The target was FK506-binding protein 1B from Eurotiomycetes: MNPPQGVTKTILRPGNGRDSPHTGDTVIIDYTGYLYDDTRGENEYFMGTQFDTSQGRGPLKTEIGVGKVILGWDKGVQQMTLGEKAILTISSDNGYGKRGFPGLIPPDSGLVLYVCSPAG

The starting binder was a nanobody: DVQLVESGGGLVQPGGSLRLSCAASGRISRLYLMGWFRQAPGKEREFIGAIDPASGKTYYAVSEKGRFTISRDNSKNTLYLQMNSLRPEDTAVYYCAAVESMLQARDINDYQYWGQGTLVTVSS

Predicted starting complex, target first:
Amino acid sequence: MNPPQGVTKTILRPGNGRDSPHTGDTVIIDYTGYLYDDTRGENEYFMGTQFDTSQGRGPLKTEIGVGKVILGWDKGVQQMTLGEKAILTISSDNGYGKRGFPGLIPPDSGLVLYVCSPAG
Amino acid sequence: DVQLVESGGGLVQPGGSLRLSCAASGRISRLYLMGWFRQAPGKEREFIGAIDPASGKTYYAVSEKGRFTISRDNSKNTLYLQMNSLRPEDTAVYYCAAVESMLQARDINDYQYWGQGTLVTVSS
Repeated sequence: MNPPQGVTKTILRPGNGRDSPHTGDTVIIDYTGYLYDDTRGENEYFMGTQFDTSQGRGPLKTEIGVGKVILGWDKGVQQMTLGEKAILTISSDNGYGKRGFPGLIPPDSGLVLYVCSPAG
Repeated sequence: DVQLVESGGGLVQPGGSLRLSCAASGRISRLYLMGWFRQAPGKEREFIGAIDPASGKTYYAVSEKGRFTISRDNSKNTLYLQMNSLRPEDTAVYYCAAVESMLQARDINDYQYWGQGTLVTVSS
């Protein structure tokens, strides 16, 4: 029971529709990440166990589109516009793949990322 | 930024024990995961284990057989690696590493911040 291949974006709050990050831009983004769990249902966006959040530590500041983050985040964030809040549903091969991350991300895990771009 | 400084390395006999320390300083409130790695001469860097500073939950490499224990002291911002039953093949430079976000740890070995390392030599 895997998520769709690649990155699927579901918009919760539209952004400005025109200002997206370009490759190499620095982004500052709040997020919470969950394991994909098809038993949690579509009305919870398949959000399973939480594995990370920016809450309490401040938003993540990183270059986008240059491979400094997992592929699904690189791809998904570049599709977001300023002020957008979205769910990124990420297949395993756009996340941590067959290796996973020992003790935290099981092998072949899909991911669900709640992502909030700052309002302009 | 974040500075990581390992200490406690040295020469120890086979079967002995050693505790390594990693002092973290700087903007450490943003750190999500801290971990230990080692690199033996002529080999690639190897993941040992990590701890979530907020929850205290530990994670170990699948190959780790329970001789090593990771812990920390939040009041001192210090990460520890307790090594027991040491063997000559444990001889390596041991590194402390940290990352602000799981999203930036694409590979278990791809951490954001690294210490300079501390040498452990296990020899009779």

The site comprised a largely hydrophobic pocket lined by target Tyr31, Phe51, Leu60, Ile70, Trp73 and Tyr96, bordered by target Asp52, Arg57 and a loop bearing Arg99 and Phe101. Residues are numbered sequentially along each chain, not by an antibody scheme. All structures and binding effects described here were predicted by computation, and none was measured in the laboratory.

## Position 30

The first mutant carried alanine in place of Arg30, a CDR1 residue that hydrogen-bonded to target Arg57 and Pro59. Predicted binding was essentially unchanged, and the starting design remained the parent sequence. The alanine only grazed target Arg57, suggesting that those bonds added little net stability.

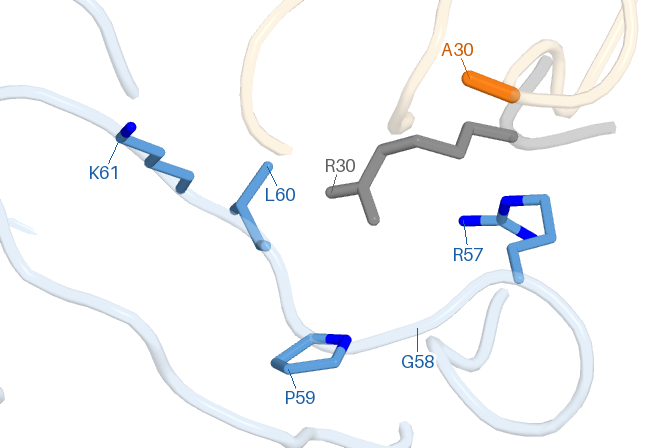
Alanine (orange) in place of binder Arg30 (gray), with target residues including Arg57 and Pro59 in blue. These views use one predicted model apiece and draw its polar contacts as dashes; the description keeps to bonds found in a majority of the models.

## Position 106

Serine was tried in place of Arg106 in CDR3, which lay against target Gly67, Val69 and Ile70 and hydrogen-bonded to the glycine's backbone. The predicted effect was neutral, and the mutation was not kept. Serine scarcely reached target Ile70 and Tyr96, so the long side chain appeared dispensable.

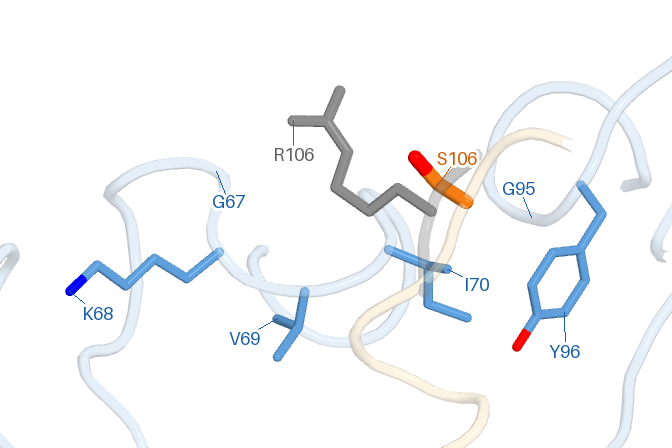
Serine in place of binder Arg106, with target Gly67, Val69, Ile70 and Tyr96.

## Position 103

This mutant had arginine in place of Leu103, a CDR3 residue that sat among target Tyr31, Leu60, Ile70, Trp73 and Leu113 and shared a backbone hydrogen bond with Ile70. It was a poorer predicted binder and was discarded. No reliable model of the complex emerged, but burying a charge in so hydrophobic a pocket was probably costly.

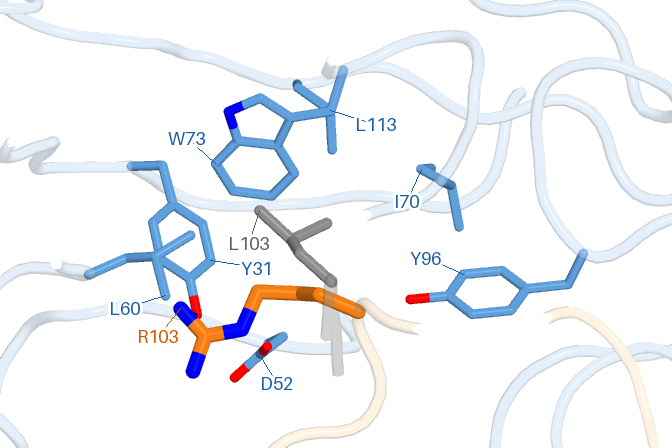
Arginine in place of binder Leu103, with target Tyr31, Leu60, Ile70 and Trp73.

## Positions 57 and 102

Leucine in place of Lys57 in CDR2 was combined with asparagine in place of Met102 in CDR3. The lysine had no consistent partner, whereas the methionine contacted target Phe51, Asp52, Tyr96, Phe101 and Leu104. The predicted effect was negative, and the parent sequence stood. The binding geometry was uncertain; a polar amide likely suited the aromatic surroundings less than methionine did, although neither mutation was tested alone.

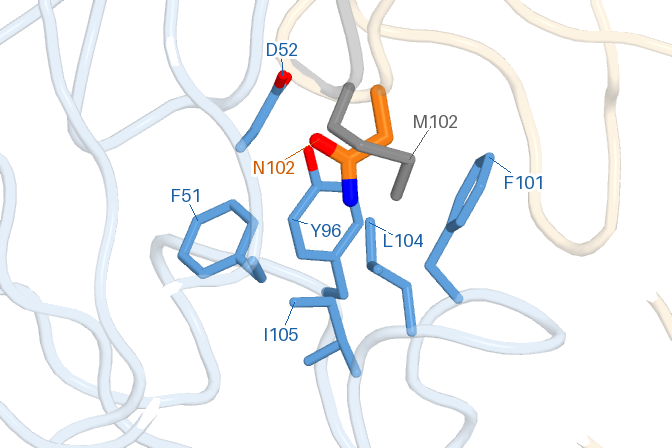
Asparagine in place of binder Met102, with target Phe51, Tyr96 and Phe101.

## Position 32

Lysine was introduced in place of Tyr32 in CDR1, which hydrogen-bonded to the backbone of target Phe51 and rested on target Asp52, Arg57 and Leu104. This mutant was a far better predicted binder and became the parent sequence. The lysine formed a salt bridge with target Asp52, an attraction that presumably outweighed repulsion from nearby target Arg57.

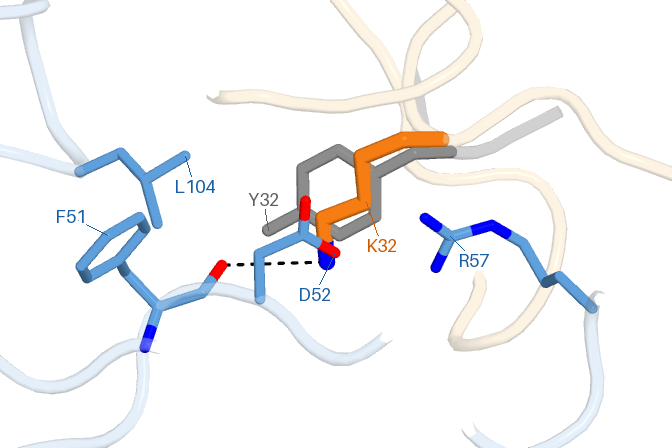
Lysine in place of binder Tyr32, with target Phe51, Asp52, Arg57 and Leu104.

## Positions 101 and 106

The next mutant had isoleucine in place of Ser101 and phenylalanine in place of Arg106, both in CDR3. In the parent sequence, the serine hydrogen-bonded to target Tyr31 and touched target Leu60, while the arginine lay against target Ile70. Predicted binding was poorer, and both mutations were dropped. Isoleucine kept the contact with target Leu60 but lacked the hydrogen bond, and phenylalanine found no stable partner. Binder Met102 also lost its packing against target Tyr96. The missing hydroxyl may have mattered, though its effect was not isolated.

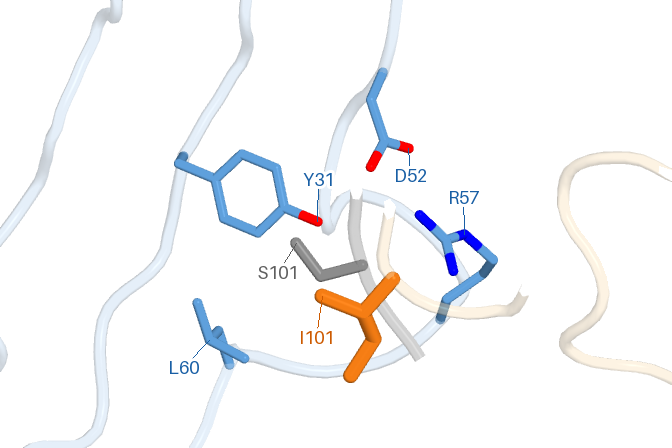
Isoleucine in place of binder Ser101, with target Tyr31 and Leu60.

## Position 107

Asparagine was put in place of Asp107, the CDR3 residue that formed a salt bridge with target Arg99. The prediction hardly moved, and the parent sequence was retained. Asparagine merely brushed target Phe101, implying that the lost ion pair had contributed little.

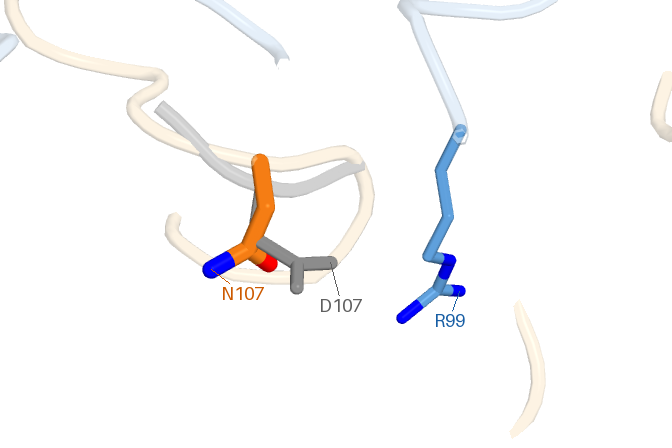
Asparagine in place of binder Asp107, with target Arg99.

## Positions 101 and 102

Here the binder received glutamate in place of Ser101 and valine in place of Met102. The serine had contacted target Tyr31 and Leu60, and the methionine target Phe51, Asp52, Tyr96, Phe101 and Leu104. The pair had a negative predicted effect and was rejected. Glutamate kept the hydrogen bond to target Tyr31 and paired with target Arg57, but approached the like charge of target Asp52. Valine no longer touched target Phe51 or Asp52. Its shorter reach was a plausible cause, although glutamate could have contributed.

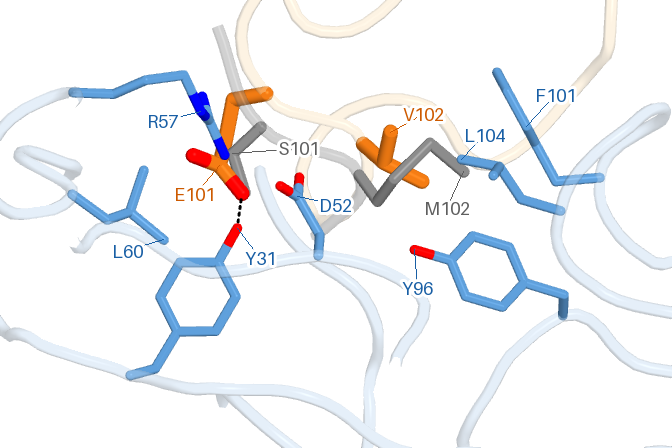
Glutamate and valine in place of binder Ser101 and Met102, with target Tyr31, Asp52, Arg57 and Tyr96.

## Position 59

Serine was tested in place of Tyr59, which extended from CDR2 onto target Gly103 and Leu104. The mutant was a comparable predicted binder and was not carried forward. Serine still touched target Gly103 and hydrogen-bonded to the backbone of target Pro102, perhaps compensating for the lost ring.

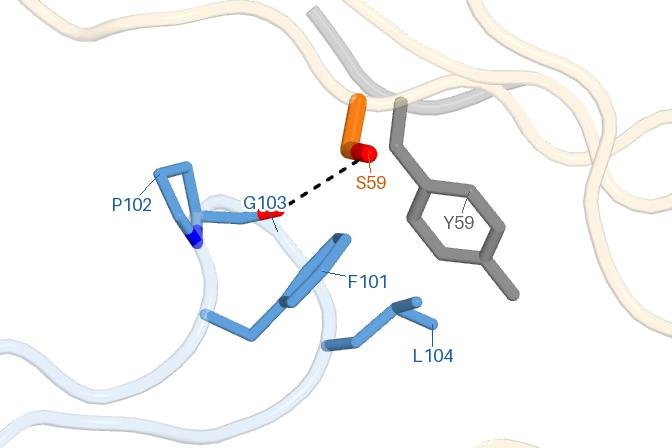
Serine in place of binder Tyr59, with target Pro102, Gly103 and Leu104.

## Positions 104 and 107

Leucine in place of Gln104 accompanied glutamine in place of Asp107, both in CDR3. In the parent sequence, Gln104 only skimmed target Leu60, Thr62 and their surroundings, while Asp107 paired with target Arg99. The predicted effect was positive, and both mutations entered the parent sequence. The leucine settled against target Leu60, and the new glutamine gave up the salt bridge. Binder Tyr59 gained contact with target Phe101, and the backbone of binder Arg106 bonded to target Arg99. Added hydrophobic contact was a likely explanation, but neither mutation could be credited separately.

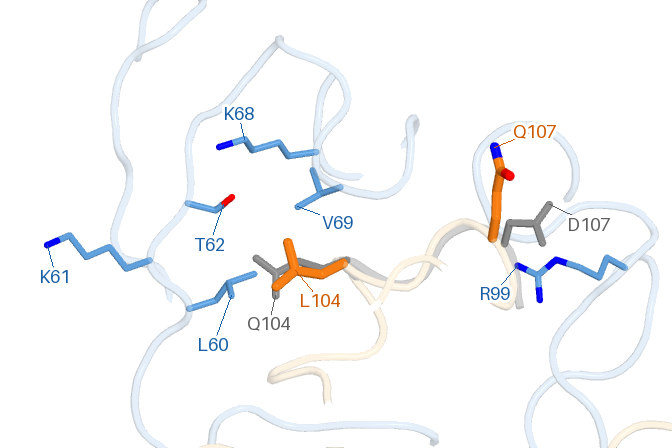
Leucine and glutamine in place of binder Gln104 and Asp107, with target Leu60, Thr62 and Arg99.

## Methionine at position 111

Methionine was tried in place of Tyr111, a CDR3 residue then in only marginal contact with target Phe101. Predicted binding stayed level, so tyrosine was retained. Methionine lay against that ring, but the contacts just gained by binder Tyr59 and Arg106 disappeared, possibly cancelling any benefit.

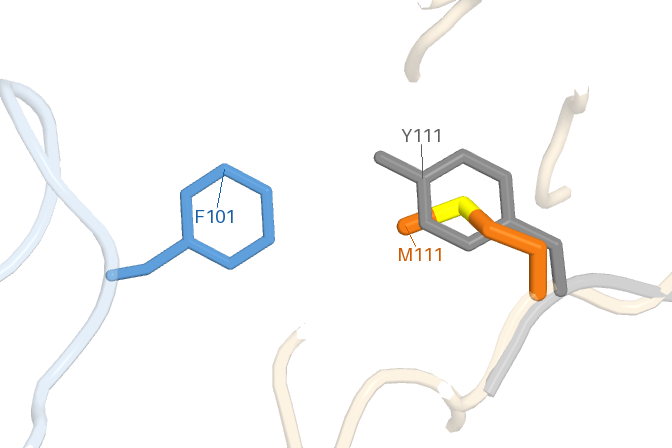
Methionine in place of binder Tyr111, with target Phe101.

## Position 101

With aspartate in place of Ser101, the binder was again altered beside target Tyr31 and Leu60. There was no appreciable predicted effect, and serine stayed. Aspartate preserved the hydrogen bond to target Tyr31 and formed a salt bridge with target Arg57, which repulsion from target Asp52 may have offset.

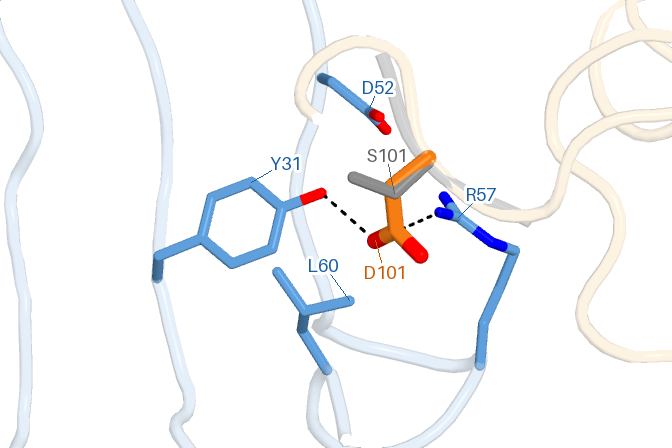
Aspartate in place of binder Ser101, with target Tyr31, Asp52, Arg57 and Leu60.

## Threonine at position 111

Another mutant had threonine in place of Tyr111, the binder residue that grazed target Phe101. It was neither a better nor a poorer predicted binder and was set aside. Threonine made no lasting contact, consistent with a peripheral role for this position.

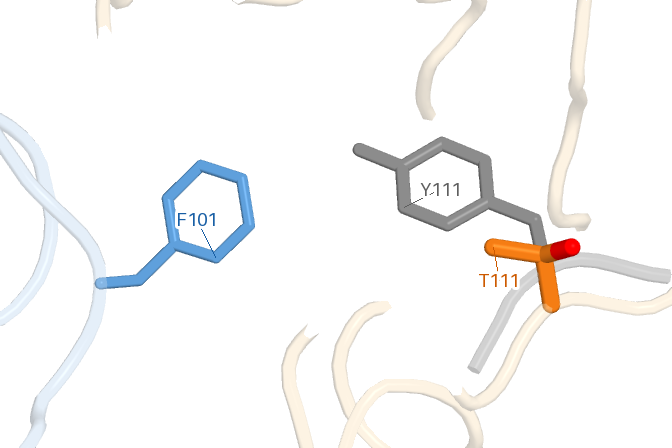
Threonine in place of binder Tyr111, with target Phe101.

## Positions 101 and 106 revisited

Histidine in place of Ser101 was paired with asparagine in place of Arg106. The binder's serine had contacted target Tyr31 and Leu60, and its arginine target Gly67, Val69, Ile70 and Arg99. The predicted effect was strongly negative, and neither mutation was kept. Histidine retained the bond to target Tyr31 and additionally reached target Ser54, while asparagine made only faint contacts. These contacts did not readily explain so large a loss. Because serine had been tolerated at binder position 106, crowding by histidine was one possibility.

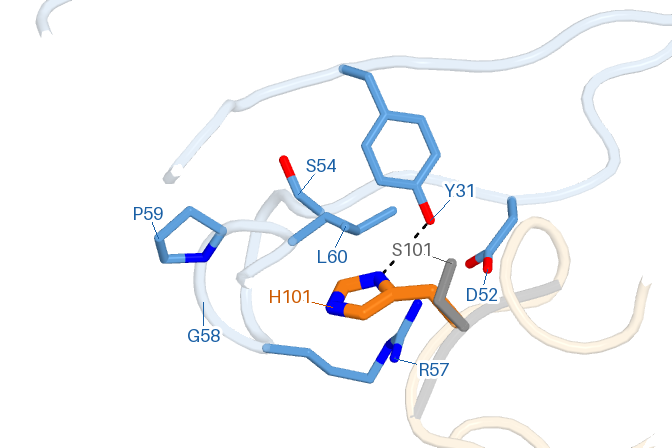
Histidine in place of binder Ser101, with target Tyr31, Ser54 and Leu60.

## Position 105

Leucine was introduced in place of Ala105, a CDR3 residue that hardly reached target Tyr96 and Arg99. The result was a better predicted binder, which became the parent sequence. Leucine rested on target Phe101, and its backbone hydrogen-bonded to target Arg99. The larger side chain probably covered aromatic surface beyond alanine's reach.

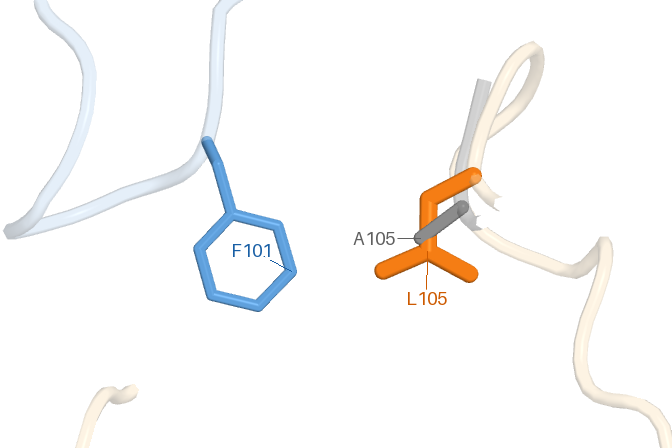
Leucine in place of binder Ala105, with target Phe101.

## The resulting design

The best design overall carried Lys32, Leu104, Leu105 and Gln107. It was a far better predicted binder than the start, and its interface was modelled with confidence.

Its sequence was: DVQLVESGGGLVQPGGSLRLSCAASGRISRLKLMGWFRQAPGKEREFIGAIDPASGKTYYAVSEKGRFTISRDNSKNTLYLQMNSLRPEDTAVYYCAAVESMLLLRQINDYQYWGQGTLVTVSS

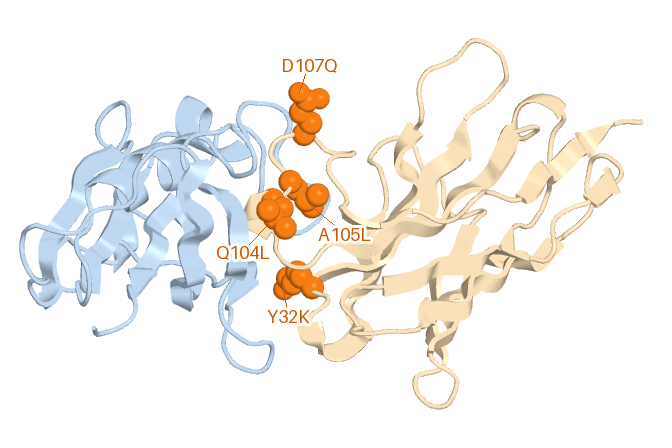
The whole complex, with the target in pale blue, the binder in pale orange and side chains that differ from the start as orange spheres.

The predictions favored a hydrophobic stretch in CDR3: binder Met102 against target Phe51 and Phe101, binder Leu103 in the pocket, and binder Leu105 on target Phe101. Binder Leu104, beside target Leu60, was favored in combination with Gln107. In CDR1, they favored lysine at position 32, opposite target Asp52.

Binder position 101 accommodated the small hydrogen-bonding residues serine and aspartate, whereas larger ones appeared only in double mutants with poorer predicted binding. Binder positions 30, 59, 106, 107 and 111 tolerated the single mutations tried. The predictions argued against arginine at binder position 103 and, less certainly, against shortening Met102 or adding bulk at position 101.